# Side-chain changes in an antibody Fv directed at a MarR family regulator

A threonine ended the target chain, and in the starting model it lay where the heavy and light chains of an antibody Fv met. The target was a bacterial MarR family transcriptional regulator. All structures and binding outcomes described here were computed, and none was measured.

Target sequence: MSDQDMIVALHPDPAKQGTRVTKATYDSYRAALLQVIPAGADGVPFTALRELVLPHLPAGLSATTSPGWWTTTVKLDLEARGLIERVPGSKPQMVRRTAT

Starting Fv: VH: EVQLVQSGAEVKKPGSSVKVSCKASGGSFINYVSNWVRQAPGQGLEWMGGINLRAGIINYAQKFQGRVTITADESTSTAYMELSSLRSEDTAVYFCARRGLLGGGSMGIWGQGTMVTVSS VL: QSVLTQPPSASGTPGLRVTISCSGSSSNIGLMGVNWYQHLPGTAPKLLIHSDNKRASGVPDRFSGSKSGTSASLAISGLQSEDEADYYCAALDINTEHVVFGGGTKLTVL

Predicted structure:
């Protein structure tokens, strides 16, 4: 696996190193997460994302990867990049796409 | 109640640089995305770039890539925007604006603006 | 040239309703939250609407936002003379990760 096939998934804590992951798998989970995380103010529960992404993944990917780990890893990257956010004060954690 | 206080107006010659500061007053330093937006006379709002302080990510609008540098000093709760190789068309009011990363995350907190005039 | 498209001007009659449109693409308005800003010359822009349709704190309920596909709309009902201002839509673009603005709409109250 060459460095061209890898990406570093960021962590919201700047003191932590990112995680090197396969770019193809990262891209698939990113696309799925952005399909299921809404722009609307109320968002969706973080705990629901693992199940919500499954129908949006390429065939067989959920069987050959760990959806829980990948969903969390890519969700953290999207938060670090400011593309999704936690709804303020939400308990349980609700997530939505960033407005700007 | 956070307020953003920007440095004062500047008059600059073409080819020089300007560095505008934006200090958060009355608030603690927290994870923000600090954005810079300008408005030239008779023009609309134009995003220049932003710094995601929590992740250490800096994005620049392509128009300003290579001329703009955005930094932050966490100890003073101050963000900076430096624009180099100034031209007359860079005459504008420059605003800083912050978005919180923990939700409510729109640019709802703006500085008062800094007028930069570029003339020979 | 702005990434998001707004009409350059709009006008309305006091007490009536006006709408301001904003057109973008699937990578910004289609996928990301849309903001609306009011801008009076000599002042900082003021956030009116975020997350497509949520009013910012202190904004009167006569301001509302909506989104359909890649288009967004700001509506102002019960139009007042102090609503005369420039109005901007904005969103993140997921492909560039940049903030993109509309060109602005100058609203005149007649």
């Amino acid at each position: 696996m060459s460095d061209q096939d890898m990406i570093v998934a960021l962590h919201p804590d700047p003191a932590k190193q990112g995680t090197r992951v396969t770019k193809a798998t990262y891209d698939s989970y990113r696309a799925a997460l952005l399909q299921v995380i809404p722009a609307g103010a109320d968002g969706v529960p973080f705990t629901a994302l693992r199940e919500l992404v499954l129908p949006h993944l390429p065939a067989g990917l959920s069987a050959t990867t760990s959806p829980g780990w990948w969903t969390t890893t890519v969700k953290l990257d999207l938060e670090a990049r400011g593309l999704i956010e936690r709804v303020p004060g939400s308990k349980p954690q609700m997530v939505r796409r960033t407005a700007t | 109640e956070v307020q953003l206080v920007q440095s004062g107006a500047e008059v600059k010659k073409p080819g020089s640089s300007v560095k505008v500061s934006c200090k958060a007053s009355g608030g603690s330093f927290i994870n923000y995305v600090s954005n810079w937006v300008r408005q030239a006379p008779g023009q609309g709002l134009e995003w220049m770039g932003g710094i995601n302080l929590r992740a250490g990510i800096i994005n620049y609008a392509q128009k300003f890539q290579g001329r703009v540098t955005i930094t932050a000093d966490e100890s003073t709760s101050t963000a900076y925007m430096e624009l180099s190789s100034l031209r007359s068309e860079d005459t504008a009011v420059y605003f800083c604006a912050r978005r919180g990363l923990l939700g409510g995350g729109s640019m709802g907190i703006w500085g008062q603006g800094t007028m930069v005039t570029v003339s020979s | 040239q702005s990434v998001l498209t707004q009409p350059p001007s709009a006008s309305g009659t006091p007490g009536l309703r006006v709408t301001i449109s904003c057109s973008g693409s699937s990578s910004n308005i289609g996928l990301m939250g849309v903001n609306w800003y009011q801008h009076l010359p000599g002042t900082a822009p003021k956030l009116l609407i975020h997350s497509d349709n949520k009013r910012a704190s202190g904004v009167p309920d006569r301001f509302s936002g909506s989104k359909s596909g890649t288009s967004a709309s700001l509506a102002i009902s019960g139009l007042q003379s102090e609503d005369e201002a420039d109005y901007y839509c904005a969103a993140l673009d997921i492909n560039t990760e940049h903030v993109v603005f509309g060109g602005g709409t100058k609203l005149t109250v007649l």

Residues are numbered sequentially along each chain, not by an antibody scheme, and those of the Fv are marked heavy or light. Initially, CDR-L1 ran alongside target Arg97 to Thr100, CDR-H3 and CDR-L3 met the same tail, CDR-L2 rested on target Ala41, and CDR-H2 reached target Pro12 and Ala80. Each mutant was made from, and compared with, the best design up to that point, termed the reference.

## Heavy Arg54→Phe / heavy Ser106→His / light Gly33→Pro

Modeling suggested that, upon heavy Arg54→Phe / heavy Ser106→His / light Gly33→Pro, the Fv lost much of its affinity. In the reference, heavy Arg54 lay against target Pro12, heavy Ser106 grazed the tail, and light Gly33 shared a backbone hydrogen bond with target Thr98. The mutant could not be placed reliably. Proline lacks an amide hydrogen and may have disrupted that backbone pairing, but the three effects were not separable.

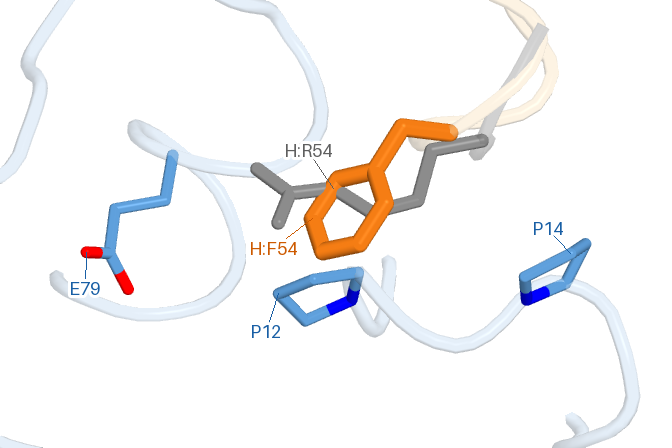
Heavy Arg54→Phe overlaid on the reference pose near target Pro12, Pro14 and Glu79, with the old side chain gray, the new one orange and target residues blue. Only one of the repeated predictions is pictured each time, with dashes for its possible hydrogen bonds; the description keeps to bonds found in a majority of the models.

## Light Leu31→Glu

Carrying light Leu31→Glu, the Fv was predicted to bind far better than the reference. The CDR-L1 leucine had leaned on target Arg97 and hydrogen-bonded to it through the backbone. Glutamate kept that bond and added a salt bridge, which probably suited the positive arginine better than a hydrocarbon contact did. Although light Asn35 lost its hydrogen bond to target Thr100, this mutant became the reference.

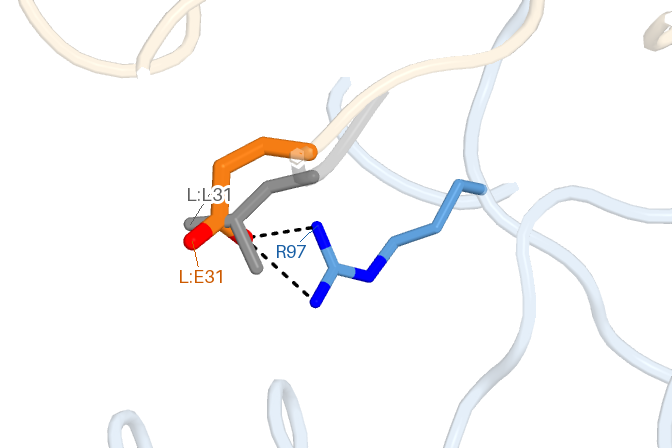
Light Leu31→Glu beside target Arg97.

## Heavy Arg99→Lys

With heavy Arg99→Lys, the modeled complex seemed more loosely bound. The CDR-H3 arginine had contacted target Thr98 and hydrogen-bonded to the backbone of target Gly82, whereas lysine formed a salt bridge with target Glu85. Heavy Ser106 and Met107 gained contacts with the tail, while heavy Ile30 left target Pro14. Positive charge alone apparently did not replace the broad guanidinium group, and arginine was kept.

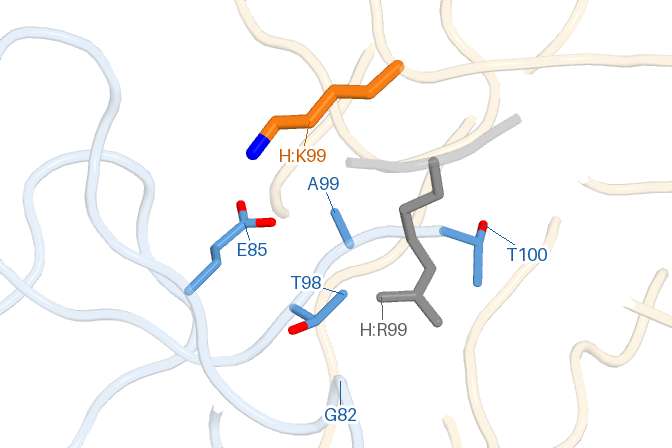
Heavy Arg99→Lys among target Gly82, Glu85, Thr98 and Thr100.

## Light Lys54→Gly

For light Lys54→Gly, the result was that predicted binding improved. The CDR-L2 lysine had rested on target Ala41, which glycine scarcely reached. However, light Ser51 gained a backbone hydrogen bond with that alanine and packing against target Arg96, and light Asp52 met target Ala39. Removing the long side chain may have let the loop settle closer. The change was carried forward.

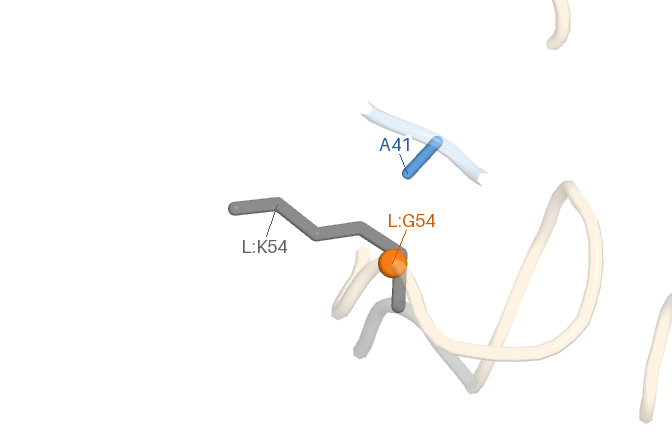
Light Lys54→Gly next to target Ala41.

## Light Asp52→Asn

The computed verdict on light Asp52→Asn was weaker binding than in the reference. Aspartate had packed against target Ala39, but asparagine only brushed Ala39 and Gly40. In neighboring CDR-L1, light Met32 gained contact with target Arg97, while light Gly33 lost its backbone bond to target Thr98. Since the two side chains are similar in size, the charge may have helped position these loops. Aspartate stayed.

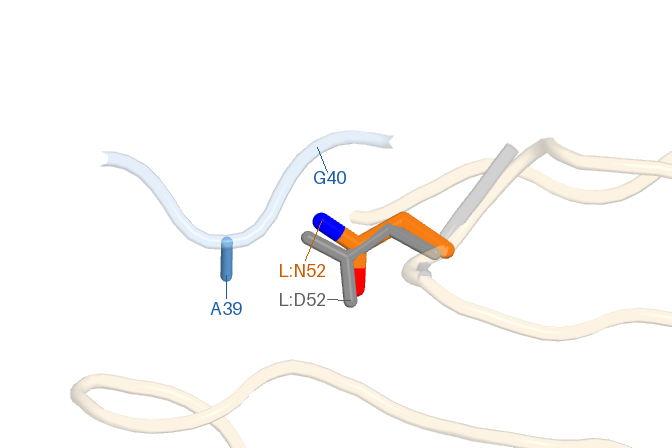
Light Asp52→Asn with target Ala39 and Gly40.

## Light Ser51→His

Light Ser51→His was of interest because it greatly impaired predicted binding. The CDR-L2 serine had fitted against target Ala41 and Arg96, hydrogen-bonding to both. Histidine kept the Arg96 bond and also reached target Gly40, Arg97 and Ala99, but gave up the backbone bond to Ala41. Despite further new contacts from CDR-H3, light Met32 and Gly33 lost their hold on target Thr98, as did light Asn35 on target Ala99. The bulky ring probably shifted the tail along CDR-L1, and the change was discarded.

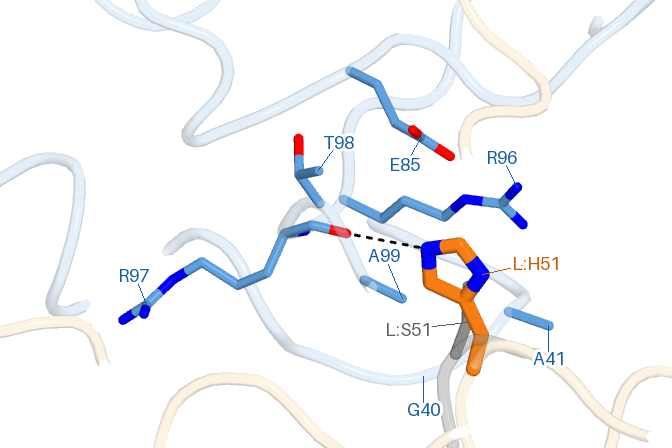
Light Ser51→His amid target Gly40, Ala41, Arg96, Arg97 and Ala99.

## Heavy Arg99→Ser

Modeling suggested that, upon heavy Arg99→Ser, affinity fell sharply. In this reference the arginine lay against target Thr98 and Thr100, and no dependable binding mode emerged for the mutant. Serine was presumably too short to support the tail, so the reference stood.

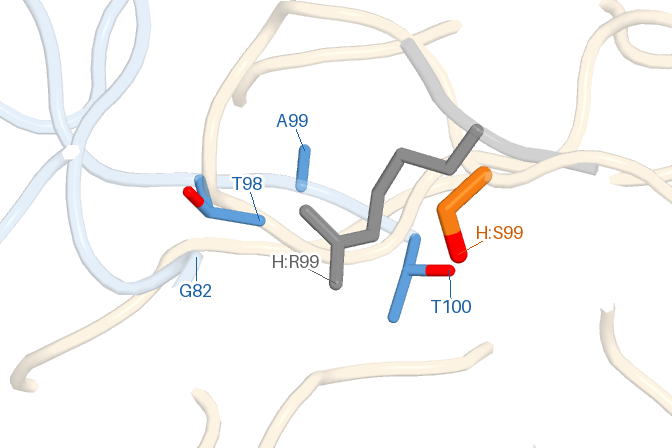
Heavy Arg99→Ser overlaid on the reference pose near target Gly82 and Thr98 to Thr100.

## Heavy Arg99→Trp / light Asn35→Thr / light Ser51→Asp

Carrying heavy Arg99→Trp / light Asn35→Thr / light Ser51→Asp, the Fv was severely impaired in predicted binding. Heavy Arg99 and light Asn35 had together held target Thr98 to Thr100, while light Ser51 bonded to target Ala41 and Arg96. The mutant's position was uncertain. A large ring, a branched side chain or a new charge could each have disturbed this region, and none was retained.

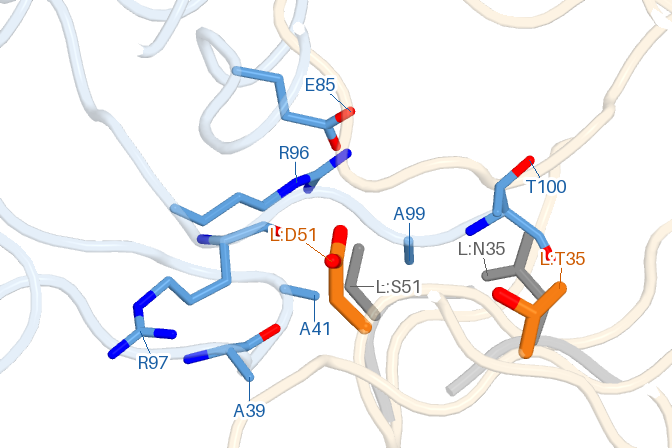
Light Ser51→Asp / light Asn35→Thr overlaid on the reference pose near target Ala41, Arg96, Ala99 and Thr100.

## Light Gly33→Arg

With light Gly33→Arg, the modeled complex seemed far more loosely bound. Glycine had paired its backbone with that of target Thr98, and the mutant gave no trustworthy pose. Such close pairing probably left little room for a side chain, a reading also consistent with the earlier proline-containing mutant. Glycine remained.

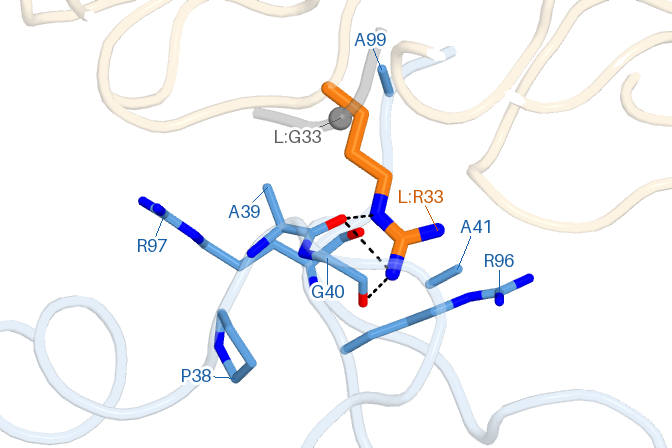
Light Gly33→Arg near target Ala39, Ala41, Arg96 and Arg97.

## Heavy Phe29→Ile / Leu101→Ile / Gly103→Ser

For heavy Phe29→Ile / Leu101→Ile / Gly103→Ser, the finding was better predicted binding. In CDR-H3, heavy Leu101 had only skimmed target Glu79, Ala80 and Gly82, whereas isoleucine packed against Ala80, a helix residue. Heavy position 103 stayed at the margin of target Pro88, heavy position 29 in CDR-H1 made no lasting contact in either form, and heavy Arg99 lost its packing against target Thr100. Isoleucine's branching may have fitted the helix better, but no mutant isolated it. All three changes entered the reference.

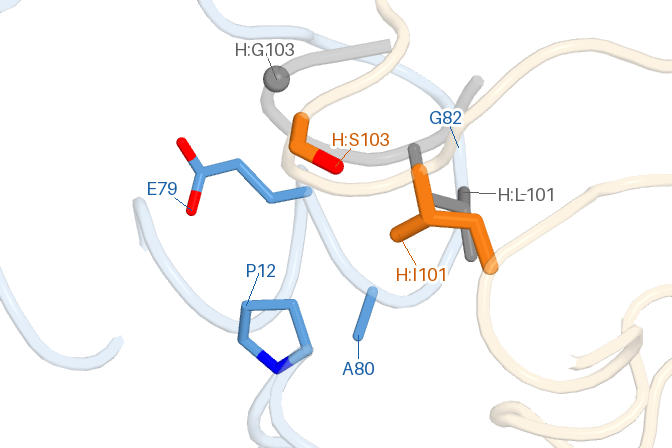
Heavy Leu101→Ile / Gly103→Ser with target Pro12, Glu79, Ala80 and Gly82.

## Heavy Arg99→Ser, repeated

The computed verdict on heavy Arg99→Ser in this background was, again, much weaker binding. Arginine now packed only against target Thr98, yet without it the Fv could not be positioned with confidence. That modest contact hardly explained so large an effect, and the arginine may also have supported the shape of CDR-H3. It was kept.

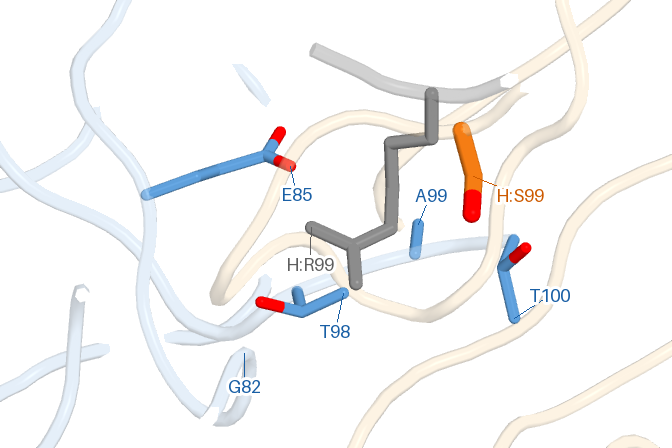
Heavy Arg99→Ser overlaid on the reference pose near target Gly82, Glu85 and Thr98 to Thr100.

## Heavy Ile30→Glu

Heavy Ile30→Glu merited attention because it left predicted binding about the same. Both side chains at this CDR-H1 position lay against target Pro14, suggesting that the methylene groups of glutamate could supply the contact. The reference kept isoleucine.

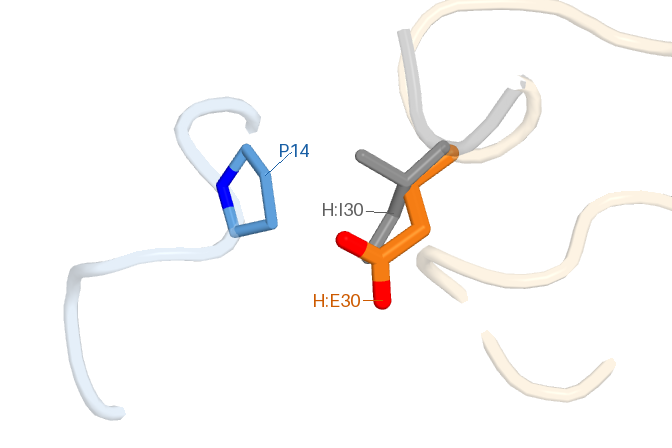
Heavy Ile30→Glu beside target Pro14.

## Light Ala56→Pro

Modeling suggested that, upon light Ala56→Pro, the Fv roughly retained its affinity. Neither residue engaged the target consistently, so this part of CDR-L2 apparently tolerated a more rigid backbone without benefiting from it. The change was not adopted.

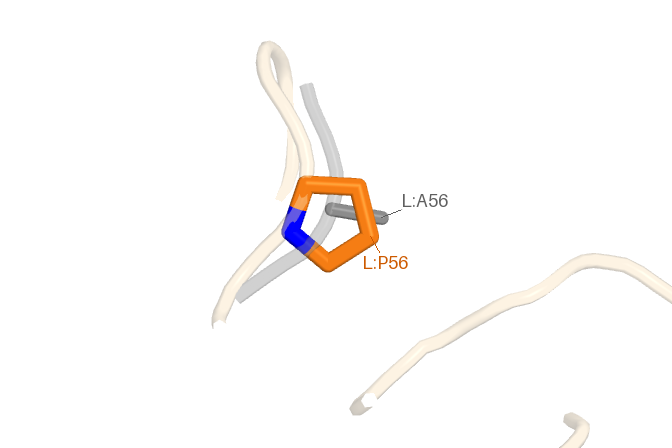
Light Ala56→Pro, with no target residue near enough to be drawn.

## Heavy Met107→Lys

With heavy Met107→Lys, the modeled complex seemed about as tightly bound as before. The CDR-H3 methionine had touched target Thr100, whereas lysine lay against target Pro88. Heavy Arg99 regained target Thr100, and heavy Leu102 added packing against target Glu79 and a backbone bond with target Arg86. These gains may have offset the loss, and the reference was unchanged.

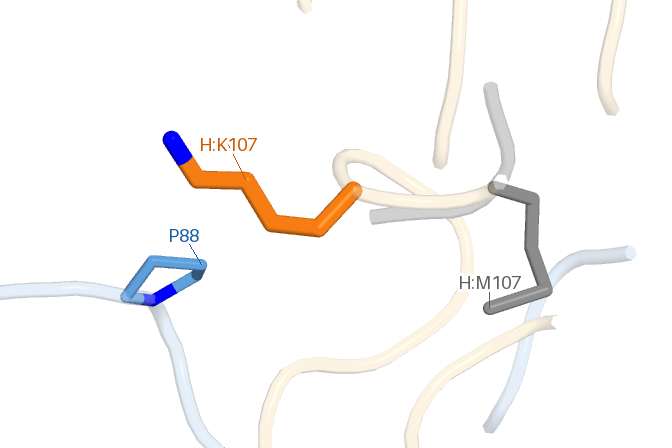
Heavy Met107→Lys near target Pro88, with the reference overlaid on the mutant pose.

## Heavy Arg54→Met / Ile101→Gly / Gly104→Phe

For heavy Arg54→Met / Ile101→Gly / Gly104→Phe, the result was that predicted binding deteriorated greatly. Heavy Arg54 had rested on target Pro14 and hydrogen-bonded to the backbone of target His11 and Lys16. Heavy Ile101 had met target Ala80, and heavy Gly104 had grazed target Pro88. No reliable pose was obtained. Methionine cannot donate those bonds, glycine removes side-chain packing and phenylalanine adds bulk, so any of them might have contributed. The mutant was set aside.

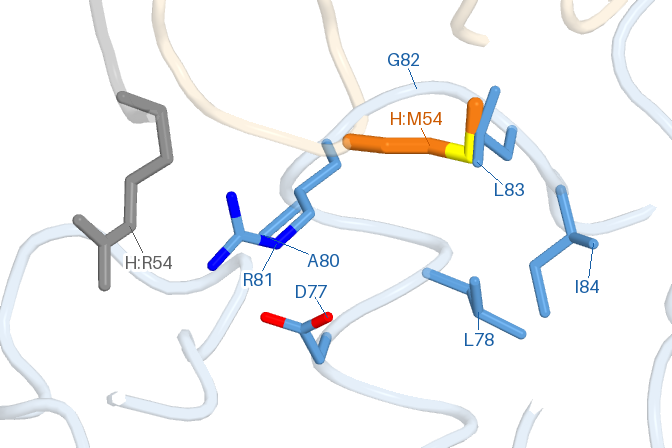
Heavy Arg54→Met overlaid on the reference pose near target Asp77, Ala80, Arg81 and Leu83.

## The resulting design and the preferences of the site

The best design combined light Leu31→Glu / Lys54→Gly with heavy Phe29→Ile / Leu101→Ile / Gly103→Ser. It was predicted to bind far better than the starting Fv, through a confidently modeled interface.

Final Fv: VH: EVQLVQSGAEVKKPGSSVKVSCKASGGSIINYVSNWVRQAPGQGLEWMGGINLRAGIINYAQKFQGRVTITADESTSTAYMELSSLRSEDTAVYFCARRGILSGGSMGIWGQGTMVTVSS VL: QSVLTQPPSASGTPGLRVTISCSGSSSNIGEMGVNWYQHLPGTAPKLLIHSDNGRASGVPDRFSGSKSGTSASLAISGLQSEDEADYYCAALDINTEHVVFGGGTKLTVL

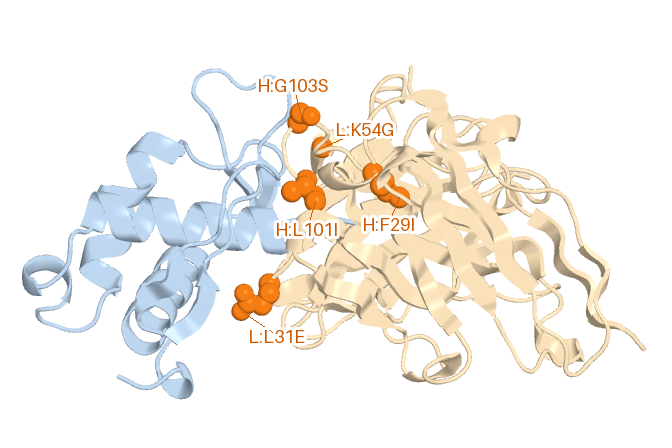
The final complex, with the target pale blue, the Fv pale orange and side chains that differ from the start as orange spheres.

The predictions favored a binder that held the target's tail, from Arg96 to Thr100, with both chains. On the light chain, this meant glutamate at 31 opposite target Arg97, glycine at 33 for backbone pairing with target Thr98, and a small serine at 51 against target Ala41 and Arg96. Light Asp52 and Gly54 were preferred beside the target's Ala39 to Ala41 loop.

On the heavy chain, the models favored arginine at 99 over every replacement tried. Nonpolar packing by heavy Ile101 against target Ala80 and hydrogen bonds from heavy Arg54 to target His11 and Lys16 also appeared useful, although both positions were tested only in combinations. Heavy positions 30 and 107 and light position 56 tolerated the replacements examined. The predictions argued against adding bulk at light 33 or 51, neutralizing light Asp52, shortening heavy Arg99, or gaining contacts at the expense of the backbone bond to target Thr98.